# Tuning a nanobody against a subtilisin inhibitor domain

The starting design is a nanobody that lies across the β-strands of a subtilisin inhibitor domain-containing protein from Pseudonocardiaceae. Every structure and effect described here is predicted, and none has been measured.

Target: MALTRLLTGTLVAGCAVLGLTAAPAAAQSGTLVLPSTLTLTASTGTGAKAVELTCDPVGGNHPNAQTACMELAEASGDPAAMPVRETHRFCPMIYAPIEVRAVGLWRGKPVLFRDTYANSCVRDNKSGSLFKF

Starting nanobody: EVQLVESGGGVVQPGGSLRLSCAASGFTISNANLYWYRQAAGIERELIASITRGGLASYVDSVKGRFTISRDNSENTMYLQMNSLRAEDTGLYYCAADEFPSGSTDVNEYWGQGTLVTVSS

Numbering is sequential along each chain, without an antibody scheme. The nanobody's CDR3 pairs backbone to backbone with target A48 and A50, while CDR2 covers target V103 to L105. Binder Y35, Y37, L47, D98 and E109 surround target R101. All mutations are in the binder, and each variant is built on and compared with the baseline, the best design so far.

## 1. D98→N

Can an amide replace the acid of D98, which hydrogen-bonds to target T41 and forms a salt bridge with R101? The variant scores far below the baseline and cannot be placed reliably on the target. Asparagine is similar in size, so the lost charge is the likely cause.

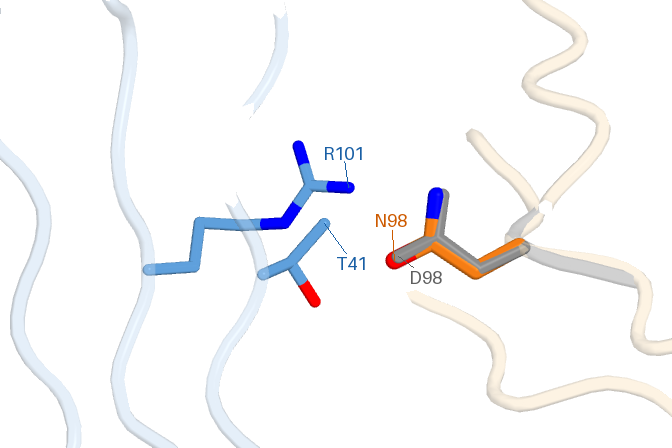
D98→N laid onto the baseline pose near target T41 and R101, with the old side chain gray, the new one orange and target residues blue. Throughout, dashed lines are the polar contacts of just the one model drawn; some don't hold up in repeat predictions, and the text doesn't count them.

## 2. Y35→G/V107→L

What if Y35, which rests against target R101, loses its side chain while V107, on target A48 and A50, grows? The pair is predicted to be strongly deleterious, leaving the binding mode uncertain. Lost aromatic packing or crowding by leucine could be responsible.

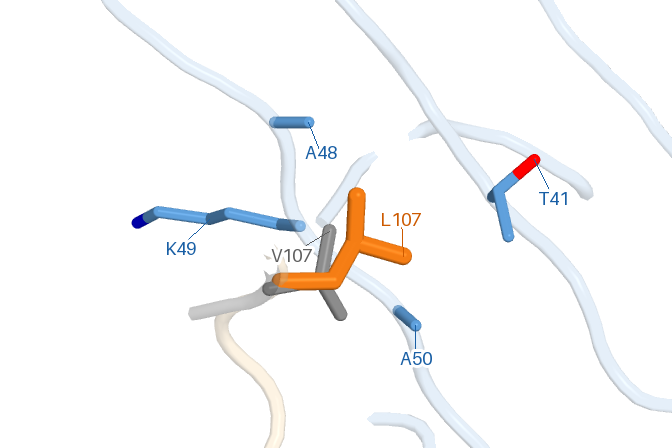
V107→L beside target T41, A48, K49 and A50.

## 3. S50→K

How does lysine fare in place of S50, which contacts target V103? It is far inferior by the score, and no dependable complex emerges. A long, charged side chain probably fits poorly against this hydrophobic patch.

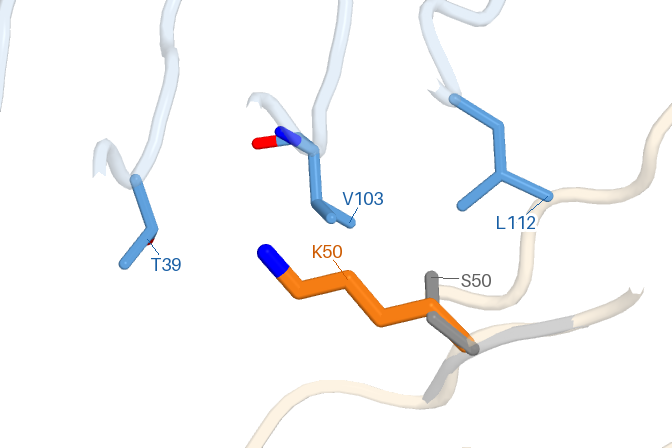
S50→K laid onto the baseline pose near target T39, V103 and L112.

## 4. Y35→A

What happens when the only change removes the Y35 ring from beside target R101? The variant scores far below the baseline, with no settled placement. Tyrosine probably gives the arginine a broad packing surface that a methyl group cannot supply.

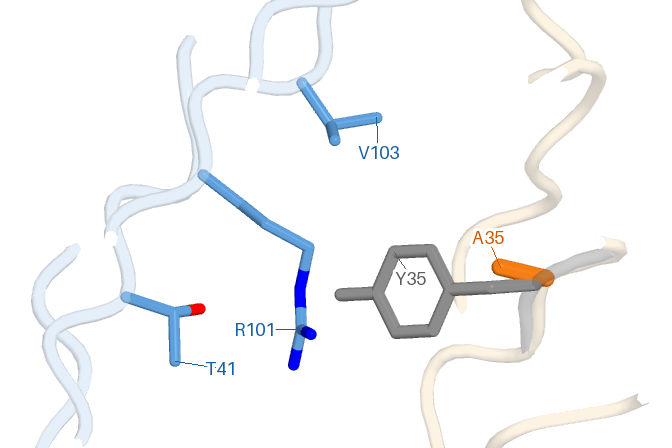
Y35→A laid onto the baseline pose near target T41, R101 and V103.

## 5. N33→S/F100→R

N33 grazes target T39, and F100 lies on T39 and A50, so what do serine and arginine do there? Together they are predicted to be strongly deleterious, and the interface becomes uncertain. Trading a nonpolar ring for a charge may spoil the packing, although neither mutation is tested alone.

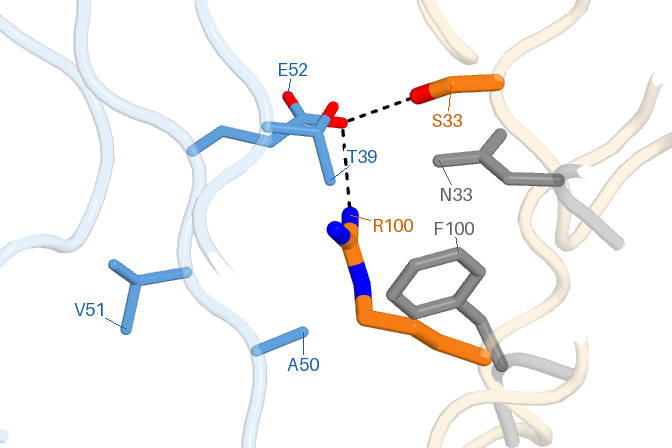
N33→S/F100→R beside target T39, A50, V51 and E52.

## 6. T105→V

Does the hydroxyl matter at T105, whose backbone hydrogen-bonds to that of target A50? The mutation is predicted to be neutral and is not kept. Valine makes only light contact with target A48, K49 and A50, suggesting that side-chain polarity counts for little here.

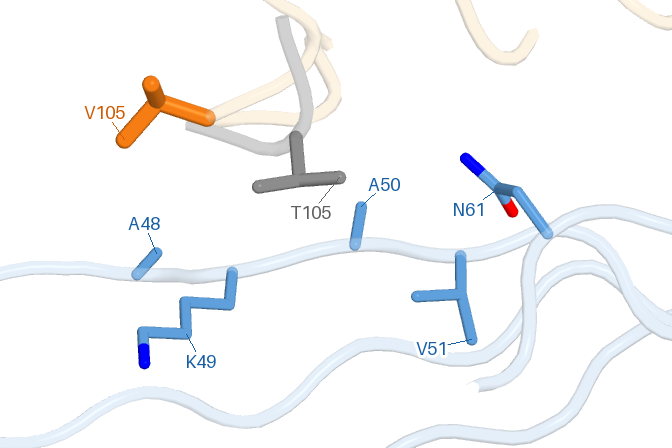
T105→V beside target A48, K49, A50, V51 and N61.

## 7. E109→G

What follows from removing the side chain of E109, which hydrogen-bonds to target S43 and pairs with R101? The result is far inferior by the score and lacks a trustworthy pose. Glycine can make neither side-chain interaction and may also loosen the loop.

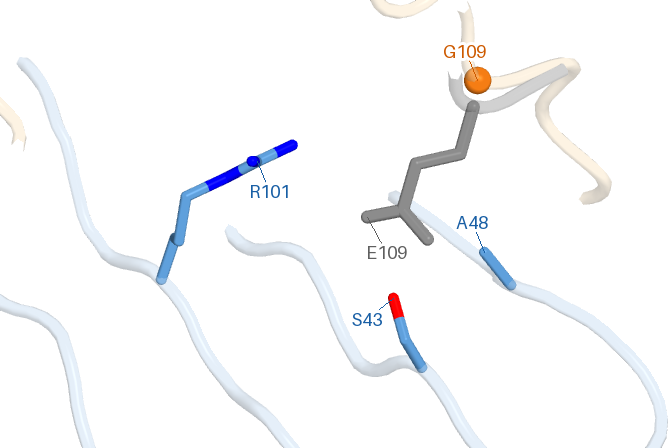
E109→G beside target S43, A48 and R101.

## 8. Y59→F/V107→P

What if Y59, which brushes target L112, becomes phenylalanine while V107, backbone-bonded to target A48, becomes proline? The variant scores far below the baseline, and its position is unresolved. Proline lacks a backbone NH and could disrupt strand pairing, though the change at 59 may contribute.

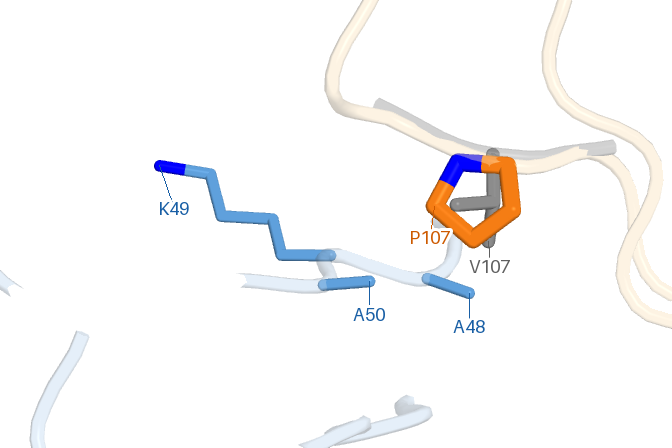
V107→P beside target A48, K49 and A50.

## 9. E109→D

Can a shorter acid stand in for E109 at target S43 and R101? Aspartate is predicted to be strongly deleterious and gives no reliable complex. Because the charge is preserved, reach and geometry appear to matter here.

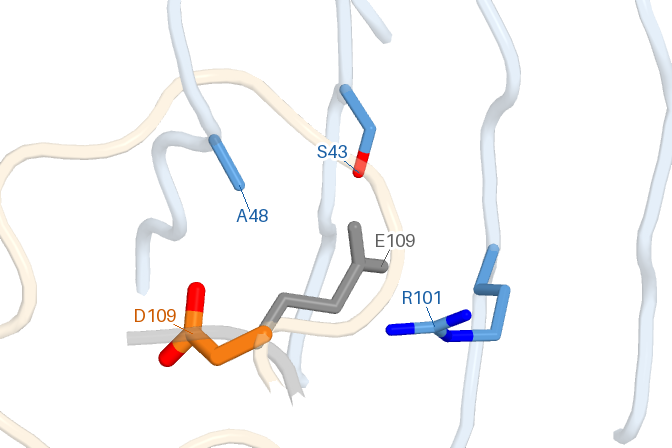
E109→D laid onto the baseline pose near target S43, A48 and R101.

## 10. Y59→L/V107→E

How does the design respond to leucine for Y59, at the fringe of target L112, and glutamate for V107, on target A48 and A50? It scores far below the baseline, without a clear binding mode. A charge may sit badly against those alanines, but the two effects cannot be separated.

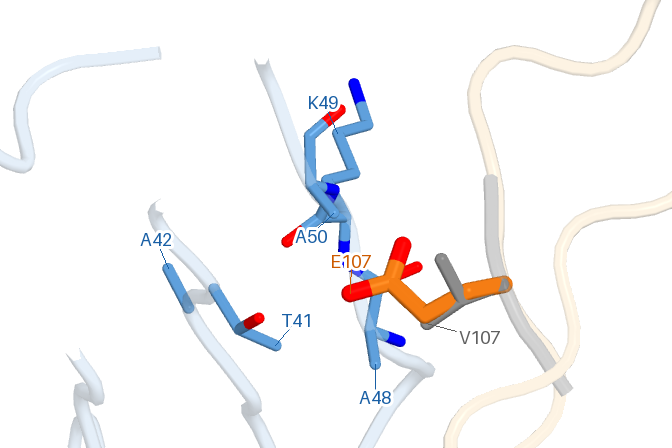
V107→E laid onto the baseline pose near target T41, A42, A48, K49 and A50.

## 11. N33→R

What does arginine do in place of N33, which only skims target T39? This variant is far inferior by the score and cannot be positioned with confidence. Even a lightly engaged site may have little tolerance for a long, positive side chain.

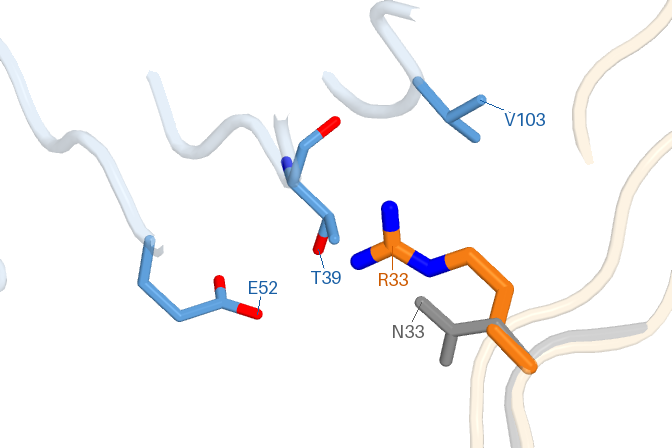
N33→R laid onto the baseline pose near target T39, E52 and V103.

## 12. S50→G

What if S50 gives up the side chain that meets target V103? The variant scores far above the baseline and takes its place. Glycine itself only grazes target L112, but binder Y35 now packs against V103 and L112, and binder T52 against V103. Removing the serine probably lets its neighbors settle onto this hydrophobic patch.

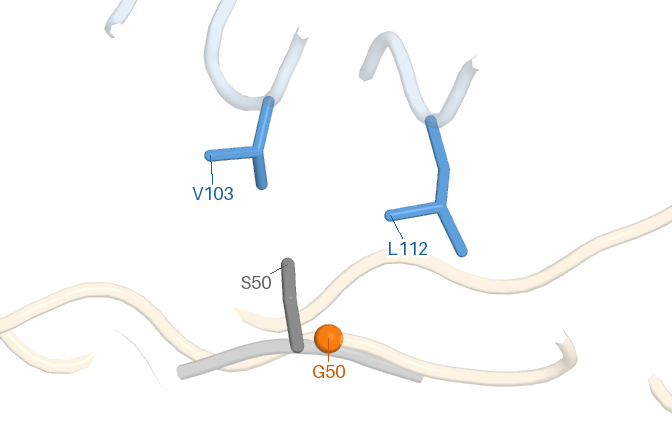
S50→G beside target V103 and L112.

## 13. N33→V/L56→I

How do β-branched residues fare in place of N33, in slight contact with target T39 and V103, and L56, on target G104 and L105? The pair is predicted to be beneficial and joins G50 in the baseline.

V33 packs against target T39, while I56 keeps leucine's partners. Binder S58 gains a hydrogen bond to the target G104 backbone and contact with L112, whereas binder Y35 and Y37 lose their packing against target L112 and R114, respectively. Valine may suit the methyl group of T39, but neither mutation can be credited alone.

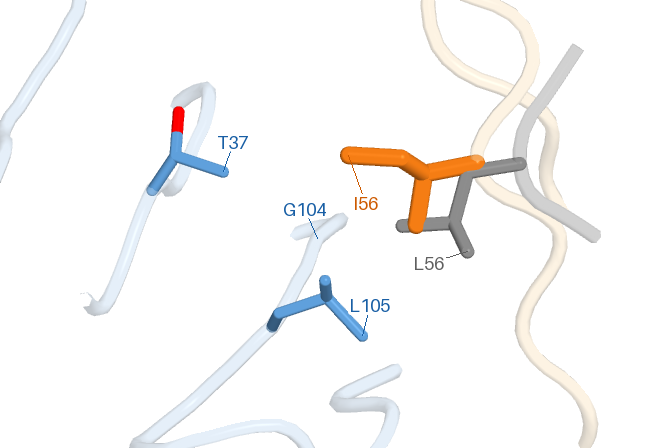
L56→I beside target T37, G104 and L105.

## 14. V33→K/S104→L

What comes of putting lysine at V33, which sits on target T39, and leucine at S104, which scarcely reaches target A50? The combination is far inferior by the score, with no credible placement. Lysine may meet the same difficulty as arginine at 33, although leucine could share the blame.

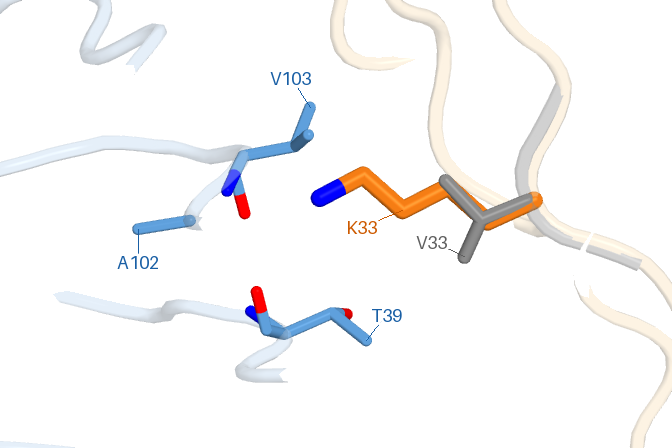
V33→K laid onto the baseline pose near target T39, A102 and V103.

## 15. Y59→W/V107→W

Can tryptophans replace Y59, lightly touching target L112, and V107, which bonds to the target A48 backbone and covers A48 to A50? The variant scores far below the baseline.

W59 contacts target P110, and W107 lies against target T41, S43 and A48. However, binder D98, T105 and D106 lose their bonds to target T41, A50 and K49, respectively, and binder E109 comes close to the like-charged target E99. The added bulk seems to displace CDR3 from its polar partners.

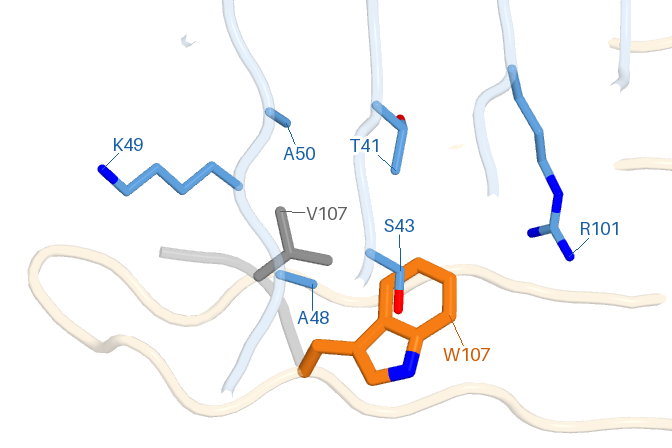
V107→W beside target T41, S43, A48, K49, A50 and R101.

## 16. S58→G

How much depends on S58, which hydrogen-bonds to the backbone of target G104 and V111 and leans on L112? Glycine is predicted to be neutral, so the baseline keeps serine. Only faint contacts with target V103, P110, V111 and L112 remain, and the contacts do not explain why the lost bonds cost so little.

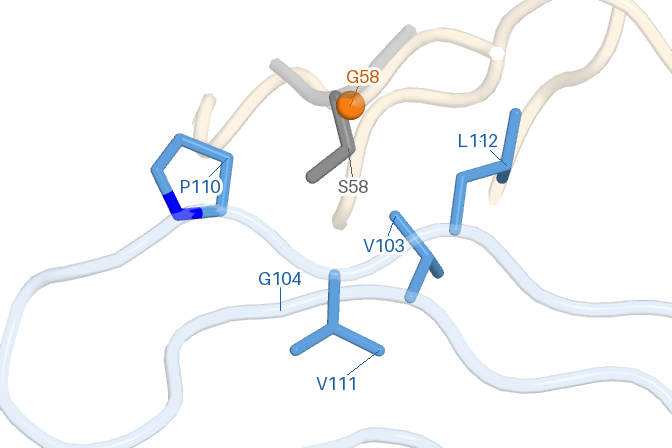
S58→G beside target V103, G104, P110, V111 and L112.

## 17. G50→S/D98→N

What if G50, just touching target V103 and L112, reverts to serine while D98, bonded to target T41 and R101, loses its charge? The pair is predicted to be strongly deleterious. The nanobody adopts a different pose, with S50 hydrogen-bonding to target T37 and N98 against T39. Earlier single mutations favored both G50 and D98, so both changes probably contribute.

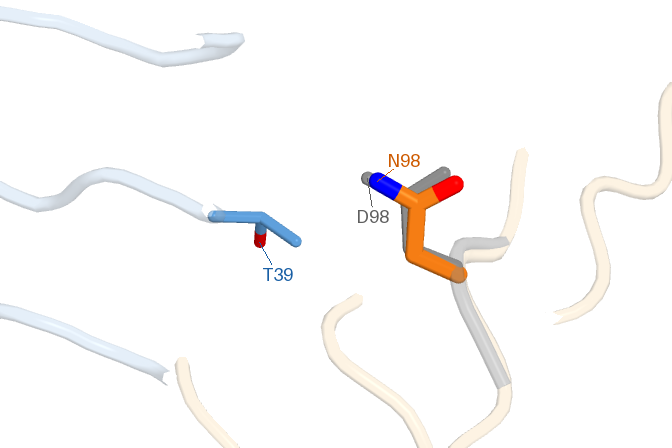
D98→N near target T39, with the baseline binder laid onto the new pose.

## The best design and what the target favors

The best design carries N33→V/S50→G/L56→I. It is far superior to the start by the score, and its interface is predicted with confidence.

Final nanobody: EVQLVESGGGVVQPGGSLRLSCAASGFTISNAVLYWYRQAAGIERELIAGITRGGIASYVDSVKGRFTISRDNSENTMYLQMNSLRAEDTGLYYCAADEFPSGSTDVNEYWGQGTLVTVSS

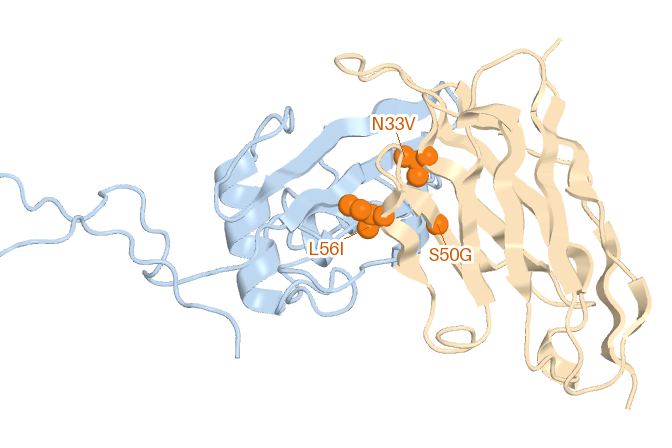
The final complex, with the target pale blue, the binder pale orange and the side chains that differ from the start as orange spheres.

The predictions favor a binder that surrounds target R101 with an aromatic ring at 35, aspartate at 98 and the longer glutamate at 109. Near target V103 and L112, they favor glycine at binder position 50, apparently because it lets neighboring side chains pack. Valine at 33 and isoleucine at 56 are favored as a pair.

Along target A48 to A50, the preferred design keeps CDR3's backbone pairing and the nonpolar F100 and V107, although those residues were changed only in double variants. Binder positions 58 and 105 each tolerate the one substitution tried. The predictions argue against long positive side chains at 33 or 50, against trimming or neutralizing the binder's Y35, D98 and E109, and, less certainly, against proline, charge or extra bulk at 107.